Target, a bacterial PIN domain-containing protein: MRVVFDTNIYVSAFGIPGGRAEEAYLGALRGRFELFTSVPILTETATVLQSKFDWAEEKTRELVQAISRVAIVVRTTSRLRVVEDEPDNRILECAVHAHADFIVTGDRHLLILGNYKGVQLIRLTDFLELLAGTE

Starting design, an 82-residue minibinder: DEDEDESRRRLLRLAIQVLVDVLAVKFGLSEEDMEKLAKVLEKSAENYRSSSFDFADAVFEIADEDDFEYLLRRFARRRRKQ

Co-folded model of the target and the binder:
């Protein structure tokens, strides 16, 4: 099962530990699914953590390295303009290049799409239920 | 304008740092090699200018070339000889 996380999944997992986002990330760490990401997604994650959570540069770098050990970092070579929010387009690009089965997101604009080029857009809670059902 | 250019430069530095951290995990780079890599990527990125230029992807495109891995090994070897 090939999965891409929206930026806010990473922000929630590491900014507010003990929640469902951290549970999903730990699933990837434990090899329950293949997690894919990209430099644009990691860059936006770092931006949000620094600006909204006041993370120091060193802490942000450690996080990027930790995620890079768990996830497969794919290259995106095309610029999608599917939605108006450019960070959301970076999520879709990553998922298409990774041949992902799911994008896990809480963003209404992505969830309204439902499916993009065979990639399903799914809520975090629905993803965790799906993961539990496949055991 | 000045605010837009400053924001683009800040995003550029962050994207390069993210890429360096990703590649450092992949190739086991030292802190010194990471600094050299960042400077090479920053210089290379100056040559990619367009109105639709997304800096993170341009940096990725540069970094995936065989010349990039050669430069990494070259910097490591030169340090030992000095």
């Amino acid at each position: 099962m090939r999965v891409v996380f929206d930026t806010n999944i990473y922000v929630s997992a590491f900014g507010i530990p003990g929640g469902r986002a951290e549970e999903a990330y730990l699933g990837a760490l434990r090899g329950r699914f293949e997690l894919f990401t990209s430099v644009p997604i990691l860059t936006e994650t770092a931006t949000v953590l620094q600006s909204k959570f006041d993370w120091a540069e060193e802490k942000t770098r450690e996080l990027v390295q930790a995620i890079s050990r768990v996830a497969i970092v794919v290259r995106t070579t095309s610029r999608l303009r599917v939605v108006e929010d450019e960070p959301d387009n970076r999520i879709l690009e990553c998922a298409v290049h990774a041949h992902a089965d799911f994008i896990v997101t809480g963003d209404r604009h992505l969830l309204i799409l439902g499916n993009y080029k065979g990639v399903q857009l799914i809520r975090l809670t629905d993803f965790l239920e799906l993961l539990a059902g496949t055991e | 304008d000045e605010d837009e250019d400053e924001s683009r430069r800040r995003l550029l530095r962050l994207a390069i740092q993210v890429l360096v951290d990703v590649l450092a995990v992949k190739f086991g780079l030292s802190e010194e090699d990471m600094e050299k890599l960042a400077k090479v990527l920053e210089k290379s990125a100056e040559n990619y200018r367009s109105s639709s230029f997304d800096f993170a992807d341009a940096v990725f495109e540069i970094a995936d070339e065989d010349d990039f891995e050669y430069l990494l090994r070259r910097f490591a070897r030169r340090r030992r000889k000095q």

The binder's first helix lies across a helical target surface that includes Val39, Thr43, Arg61, Val64 and Gln65. Its third helix reaches toward the target loop carrying Arg75. All structures and binding effects here come from computation rather than measurement.

Each candidate adds binder mutations to the incumbent, the best design so far.

Problem: Relative to the starting design, is D21F+E31Q predicted to bind more tightly or more loosely?

Solution: More loosely. Binder Asp21, on the first helix, forms a salt bridge with target Arg61 and a hydrogen bond with Gln65. Phenylalanine can make neither and rests only against Arg61 and Val64, a likely cost. Binder position 31 has no lasting contact before or after.

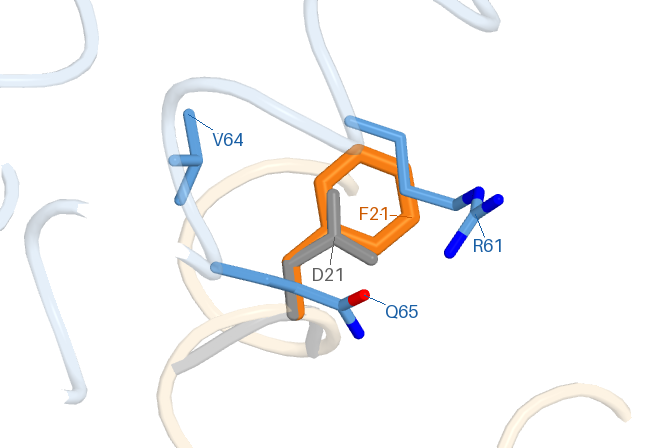
D21F beside target Arg61, Val64 and Gln65, with old side chains gray, new ones orange and target residues blue in all close-ups. Throughout, dashed lines are the polar contacts of just the one model drawn; the text goes by what most predictions agree on, which may be fewer bonds.

Problem: Will L14M+A15V+D54E let the binder engage the target more strongly in the model?

Solution: Yes, and this candidate becomes the incumbent. On the first helix, Met14 keeps target Thr43 but gives up leucine's contacts with Ala46 and Thr47, while position 15 stays peripheral. On the third, the longer Glu54 reaches target Arg79, and binder Phe53 newly meets Thr43. These additions may help, but no mutation can be credited alone.

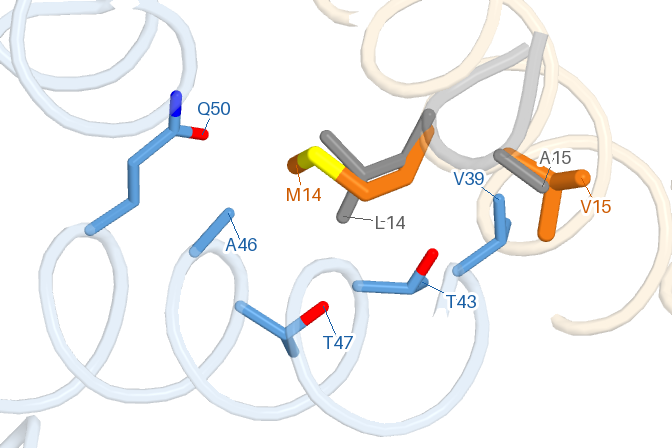
L14M and A15V near target Val39, Thr43, Ala46 and Thr47.

Problem: Should I expect D21P+F60L to boost binding?

Solution: Yes, a boost is predicted, and both mutations carry forward. Binder Pro21 forfeits aspartate's polar bonds yet still fits against target Arg61, Val64 and Gln65, suggesting that fit matters more than charge here. Leu60, on the third helix, keeps target Arg75 but leaves Val73. Binder Gln17 also trades its Arg61 contact for hydrogen bonds to target Gln50 and Glu57.

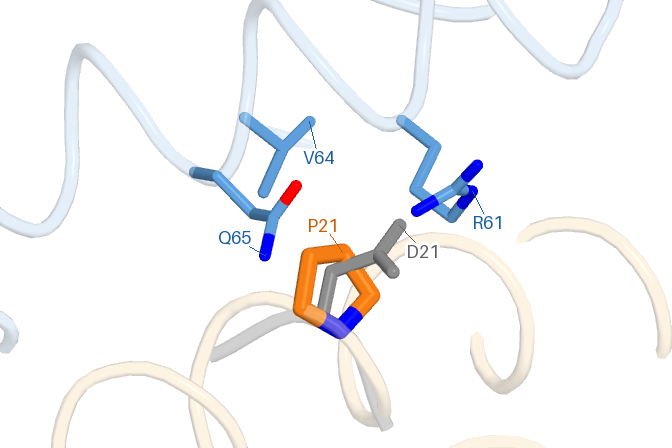
D21P with target Arg61, Val64 and Gln65.

Problem: Indicate whether M14L+Q17F raises, lowers or preserves predicted binding.

Solution: It roughly preserves it, so the incumbent stays. Binder Leu14 retains Thr43 but not methionine's contacts with target Ala46 and Gln50. Phe17 replaces glutamine's hydrogen bonds with packing against target Glu57, Thr60 and Arg61, which may offset the losses.

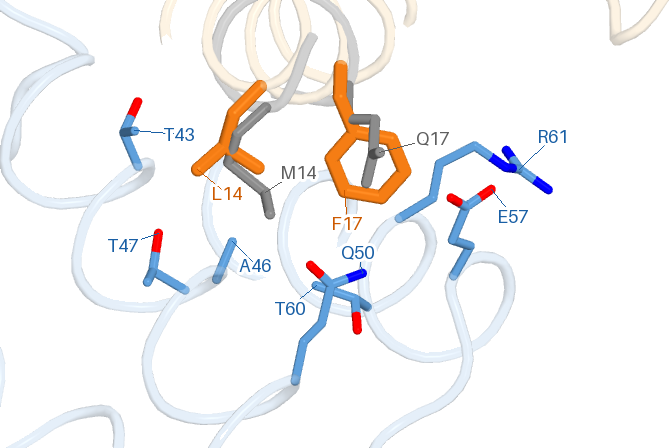
M14L and Q17F near target Thr43, Gln50, Glu57, Thr60 and Arg61.

Problem: Is modelled complex formation favoured or disfavoured by Q17F+F53L?

Solution: Neither, and the incumbent holds. Binder Phe17 again exchanges hydrogen bonds for packing. Leu53 remains on target Pro40 and swaps Thr43 for Arg79. Both binder positions appear to tolerate another hydrophobic side chain.

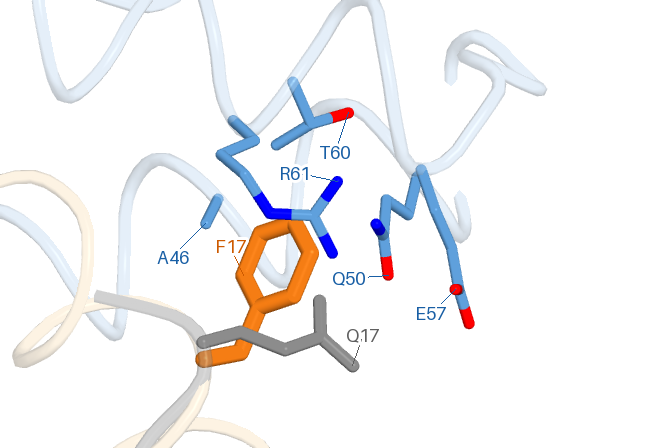
Q17F among target Gln50, Glu57, Thr60 and Arg61.

Problem: Can P21S+E54P+A56K out-bind the incumbent in the prediction?

Solution: No, it falls far short. The binder shifts position, and its small, polar Ser21 keeps target Val64 but loses Arg61 and Gln65. Lys56 loses alanine's contact with the hydrophobic target Val39, and Pro54 sits off the target, where it may disturb the third helix. Any of these could contribute.

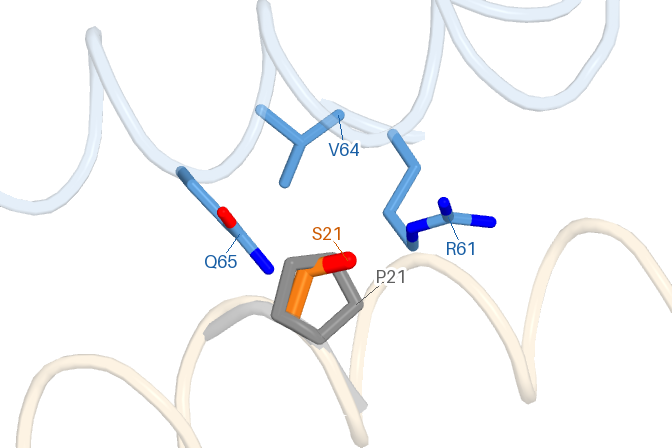
P21S facing target Arg61, Val64 and Gln65.

Problem: Is E31D+E61A a tighter or a looser predicted binder than the incumbent?

Solution: Neither; the two are about level, and the incumbent remains. The shorter Asp31, on the binder's second helix, gives up glutamate's salt bridge to target Arg61. Binder Ala61 touches target Arg75 as glutamate does. Neither glutamate seems essential.

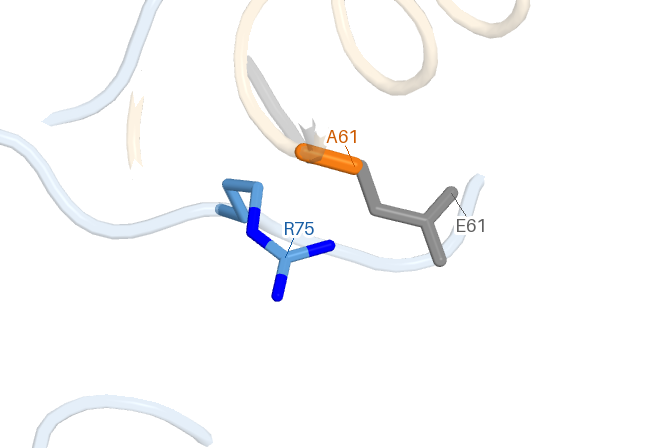
E61A next to target Arg75.

Problem: Is D57Y+L60A expected to make the binder engage more strongly?

Solution: No, much less strongly. Binder Asp57 only brushes the target loop, whereas tyrosine lies against Pro40, Thr76 and Arg79. Ala60 replaces leucine's packing on target Arg75 with a backbone hydrogen bond. Binder Ala56 and Glu61 also lose their contacts, so added bulk at 57 or lost bulk at 60 may unseat the third helix.

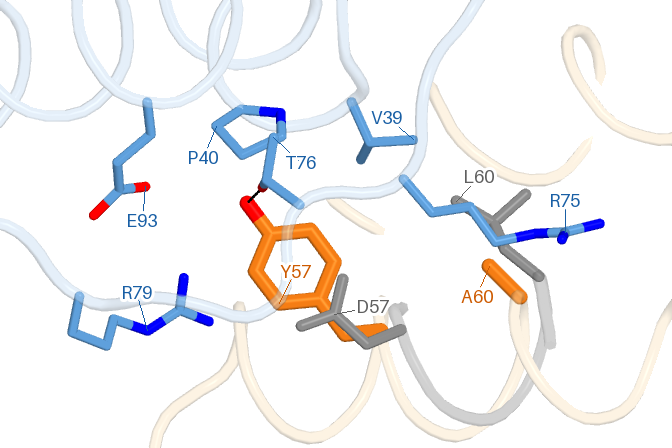
D57Y and L60A near target Pro40, Arg75, Thr76 and Arg79.

Problem: Should I expect better binding from M14W+Q17K+D57W?

Solution: No, expect a steep decline. The prediction finds no reliable bound arrangement, so contacts cannot explain it. Tryptophan might crowd the places binder Met14 and Asp57 occupy, and Lys17 changes a hydrogen-bonding partner of target Gln50 and Glu57.

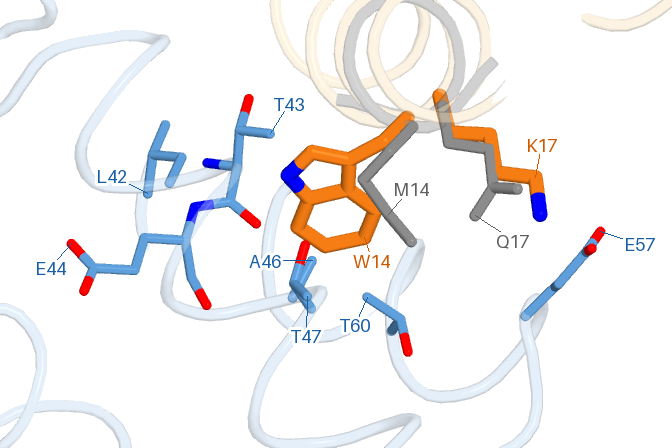
M14W and Q17K laid onto the earlier design's pose, near target Thr43, Ala46 and Glu57.

Problem: Does M14L+V25L+D57W raise, lower or preserve computed binding?

Solution: It lowers it greatly. Binder Leu14 only grazes the target, and Leu25, on the first helix, keeps Ser68 and Arg69 but loses Gln65. Trp57 spreads over target Arg75, Thr76 and Thr77. Since M14L also appears in a tied candidate, suspicion falls more on the larger side chains at 25 and 57.

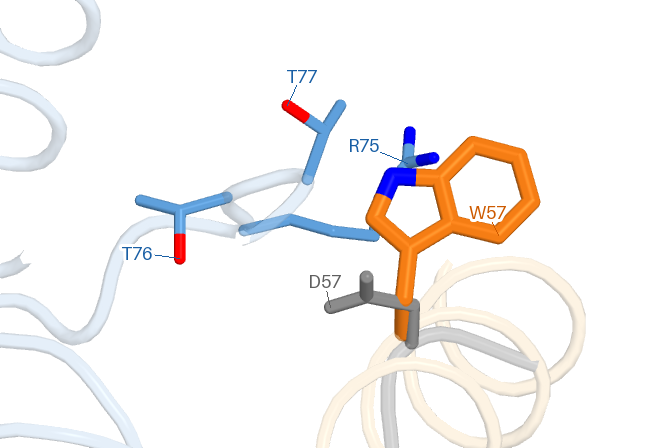
D57W with target Arg75, Thr76 and Thr77.

Problem: Does M14H+L19V+V22P favour or disfavour the predicted complex?

Solution: It strongly disfavours it, leaving no trustworthy placement to inspect. Binder Val22 normally meets the hydrophobic target Val73, and a proline directly after Pro21 could distort the first helix. The more polar His14 or the smaller Val19 may also contribute.

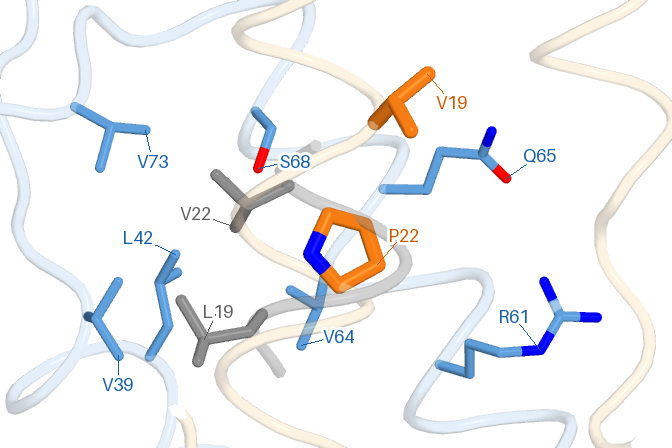
V22P and L19V near target Val39, Val64 and Val73.

Problem: Can A24P+E31W be expected to out-bind the incumbent?

Solution: No, it trails badly, again without a dependable bound structure. Binder Ala24 only skims target Gln65, so proline's likelier harm is to helical hydrogen bonding. Trp31 cannot form a salt bridge with target Arg61, but neither does Asp31 in a tied candidate, so that loss is an unlikely explanation.

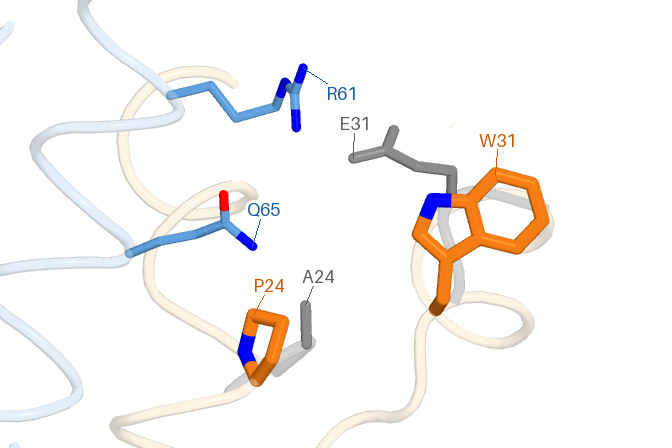
A24P and E31W laid onto the earlier design's pose, beside target Arg61 and Gln65.

Problem: Is F53Y+D57A+D66Y predicted to be tighter or looser than the incumbent?

Solution: Tighter, making it the new incumbent. Binder Tyr53 keeps phenylalanine's contacts with target Pro40 and Thr43 and adds Arg90, plausibly through the hydroxyl's extra reach. The small Ala57 settles against target Arg75, which aspartate only brushes. Tyr66, in a binder loop, makes no regular contact. The gain belongs to the set.

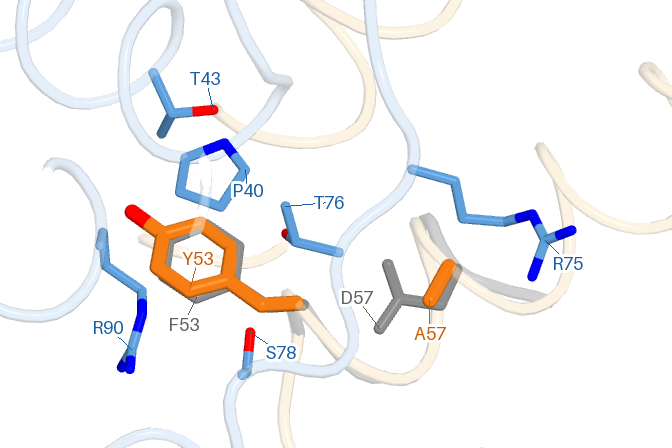
F53Y and D57A with target Pro40, Thr43, Arg75 and Arg90.

Problem: Will L19V+Y53Q strengthen the modelled interaction?

Solution: No, it weakens it. Binder Gln53 holds target Pro40 but loses Thr43 and Arg90, suggesting that a flexible amide substitutes poorly for the ring. Val19 makes firmer contact with target Val39 than leucine does, though its own effect is not isolated.

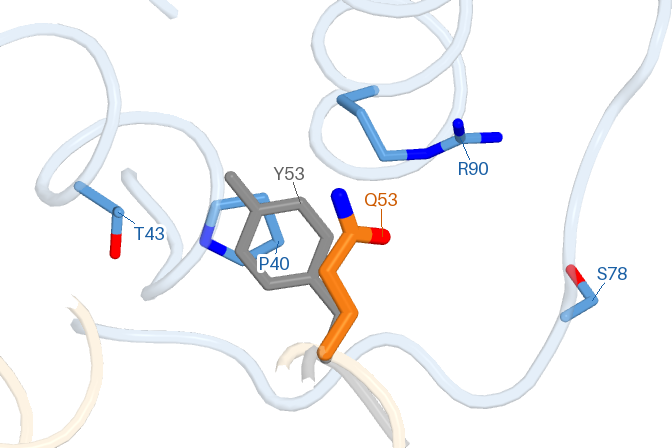
Y53Q near target Pro40, Thr43 and Arg90.

Problem: Should I expect a binding boost from Q17L+V40A?

Solution: No, expect little change; the incumbent stays. Binder Leu17 drops the hydrogen bond to target Gln50 and leans on Glu57 and Thr60, another apparently even trade. Binder position 40, on the second helix, stays clear of the target.

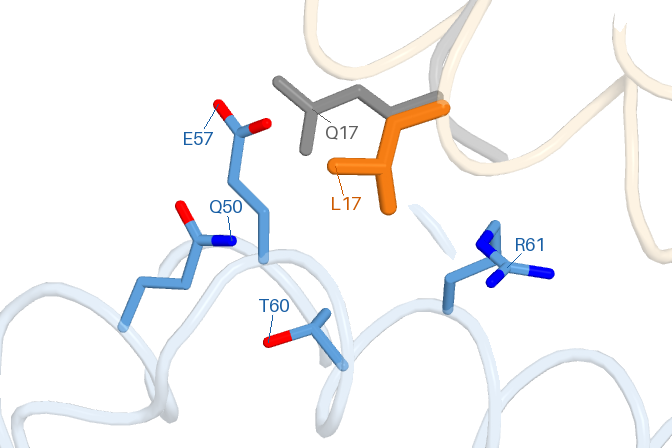
Q17L among target Gln50, Glu57 and Thr60.

Problem: Indicate whether V15E+V18F raises, lowers or preserves expected binding.

Solution: It lowers it sharply. Binder Val18 nestles among target Leu42, Thr43 and Val64. Phenylalanine loses Leu42 and extends to Ala46, Thr60 and Arg61, while binder Met14 and Gln17 lose their hold on Gln50. The ring may be too large, though Glu15 also brings a charge near the nonpolar target Val39 and Pro40.

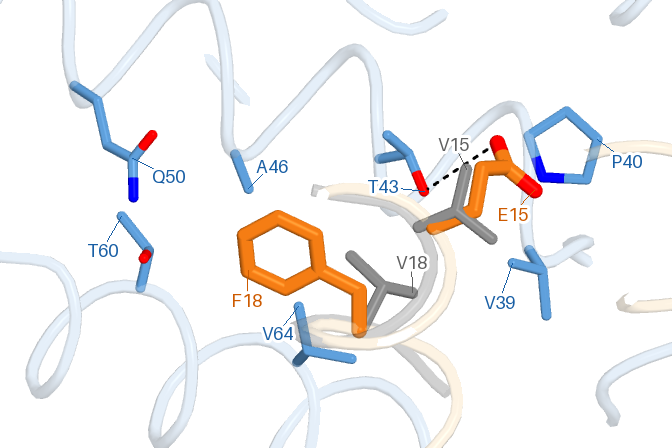
V15E and V18F near target Val39, Pro40, Thr43, Ala46 and Val64.

Problem: Is the computed complex favoured or disfavoured by L11W+L19V+L60F?

Solution: Disfavoured. Binder Trp11 gains a firmer contact with target Thr43, as Val19 does with Val39. However, Phe60 lies against Val39 instead of Arg75, and binder Met14 loses target Ala46. The losses may outweigh the new packing.

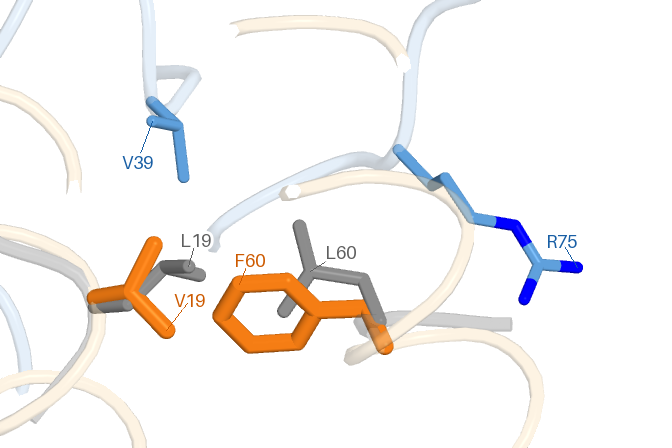
L19V and L60F with target Val39 and Arg75.

Problem: Can E54D+E61R out-bind the incumbent in the model?

Solution: No, it falls far behind, and the binder moves. Asp54 loses glutamate's faint contact with target Thr77, and binder Arg61 loses the contact with target Arg75. Because alanine at binder position 61 is tolerated, repulsion between arginines is a likelier cause than the missing negative charge.

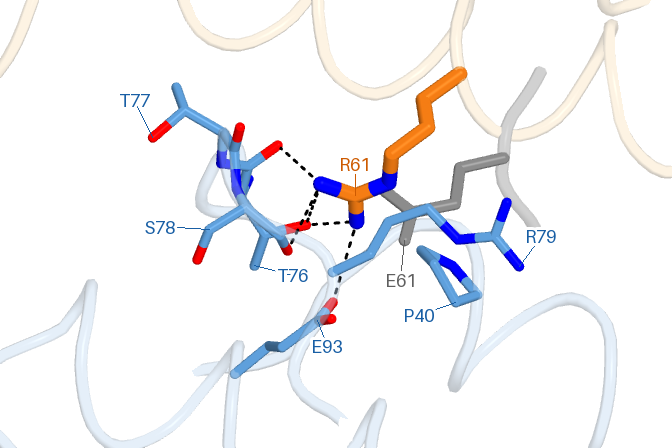
E61R with the old binder laid onto the new pose, near target Thr76, Thr77, Ser78 and Arg79.

The best design carries L14M+A15V+D21P+F53Y+D54E+D57A+F60L+D66Y. It is predicted to bind far better than the start, with a confidently modelled interface.

Final sequence: DEDEDESRRRLLRMVIQVLVPVLAVKFGLSEEDMEKLAKVLEKSAENYRSSSYEFAAAVLEIADEYDFEYLLRRFARRRRKQ

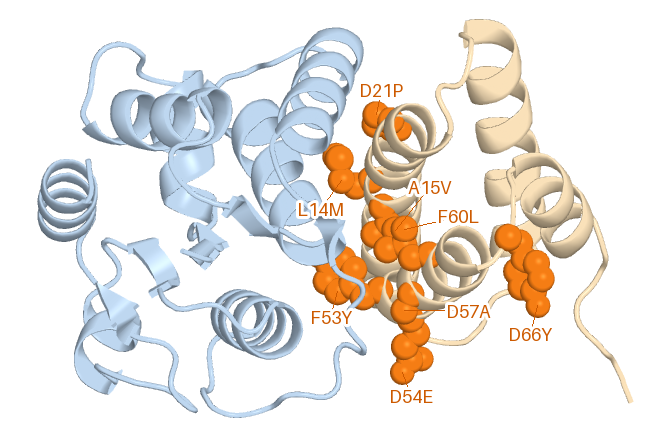
The final complex, with the target pale blue, the binder pale orange and side chains changed from the start as orange spheres.

The predictions favour compact, nonpolar side chains along the binder's first helix: Val18 against target Leu42, Thr43 and Val64; Pro21 against Arg61, Val64 and Gln65; Val22 against Val73; and Val25 against Gln65, Ser68 and Arg69. Binder Met14 reaches target Ala46 and Gln50, while position 17 accepts glutamine, leucine or phenylalanine.

On the third helix, they favour tyrosine at 53, spanning target Pro40, Thr43 and Arg90, and alanine at 56 beside Val39. Binder Ala57, Leu60 and Glu61 gather around target Arg75, with which Asp64 forms a salt bridge.

They disfavour candidates with aromatic bulk at binder positions 18, 21 or 57, positive charge at 56 or 61, or further helical prolines at 22, 24 or 54. Every candidate changes several residues together, so these preferences remain inferences.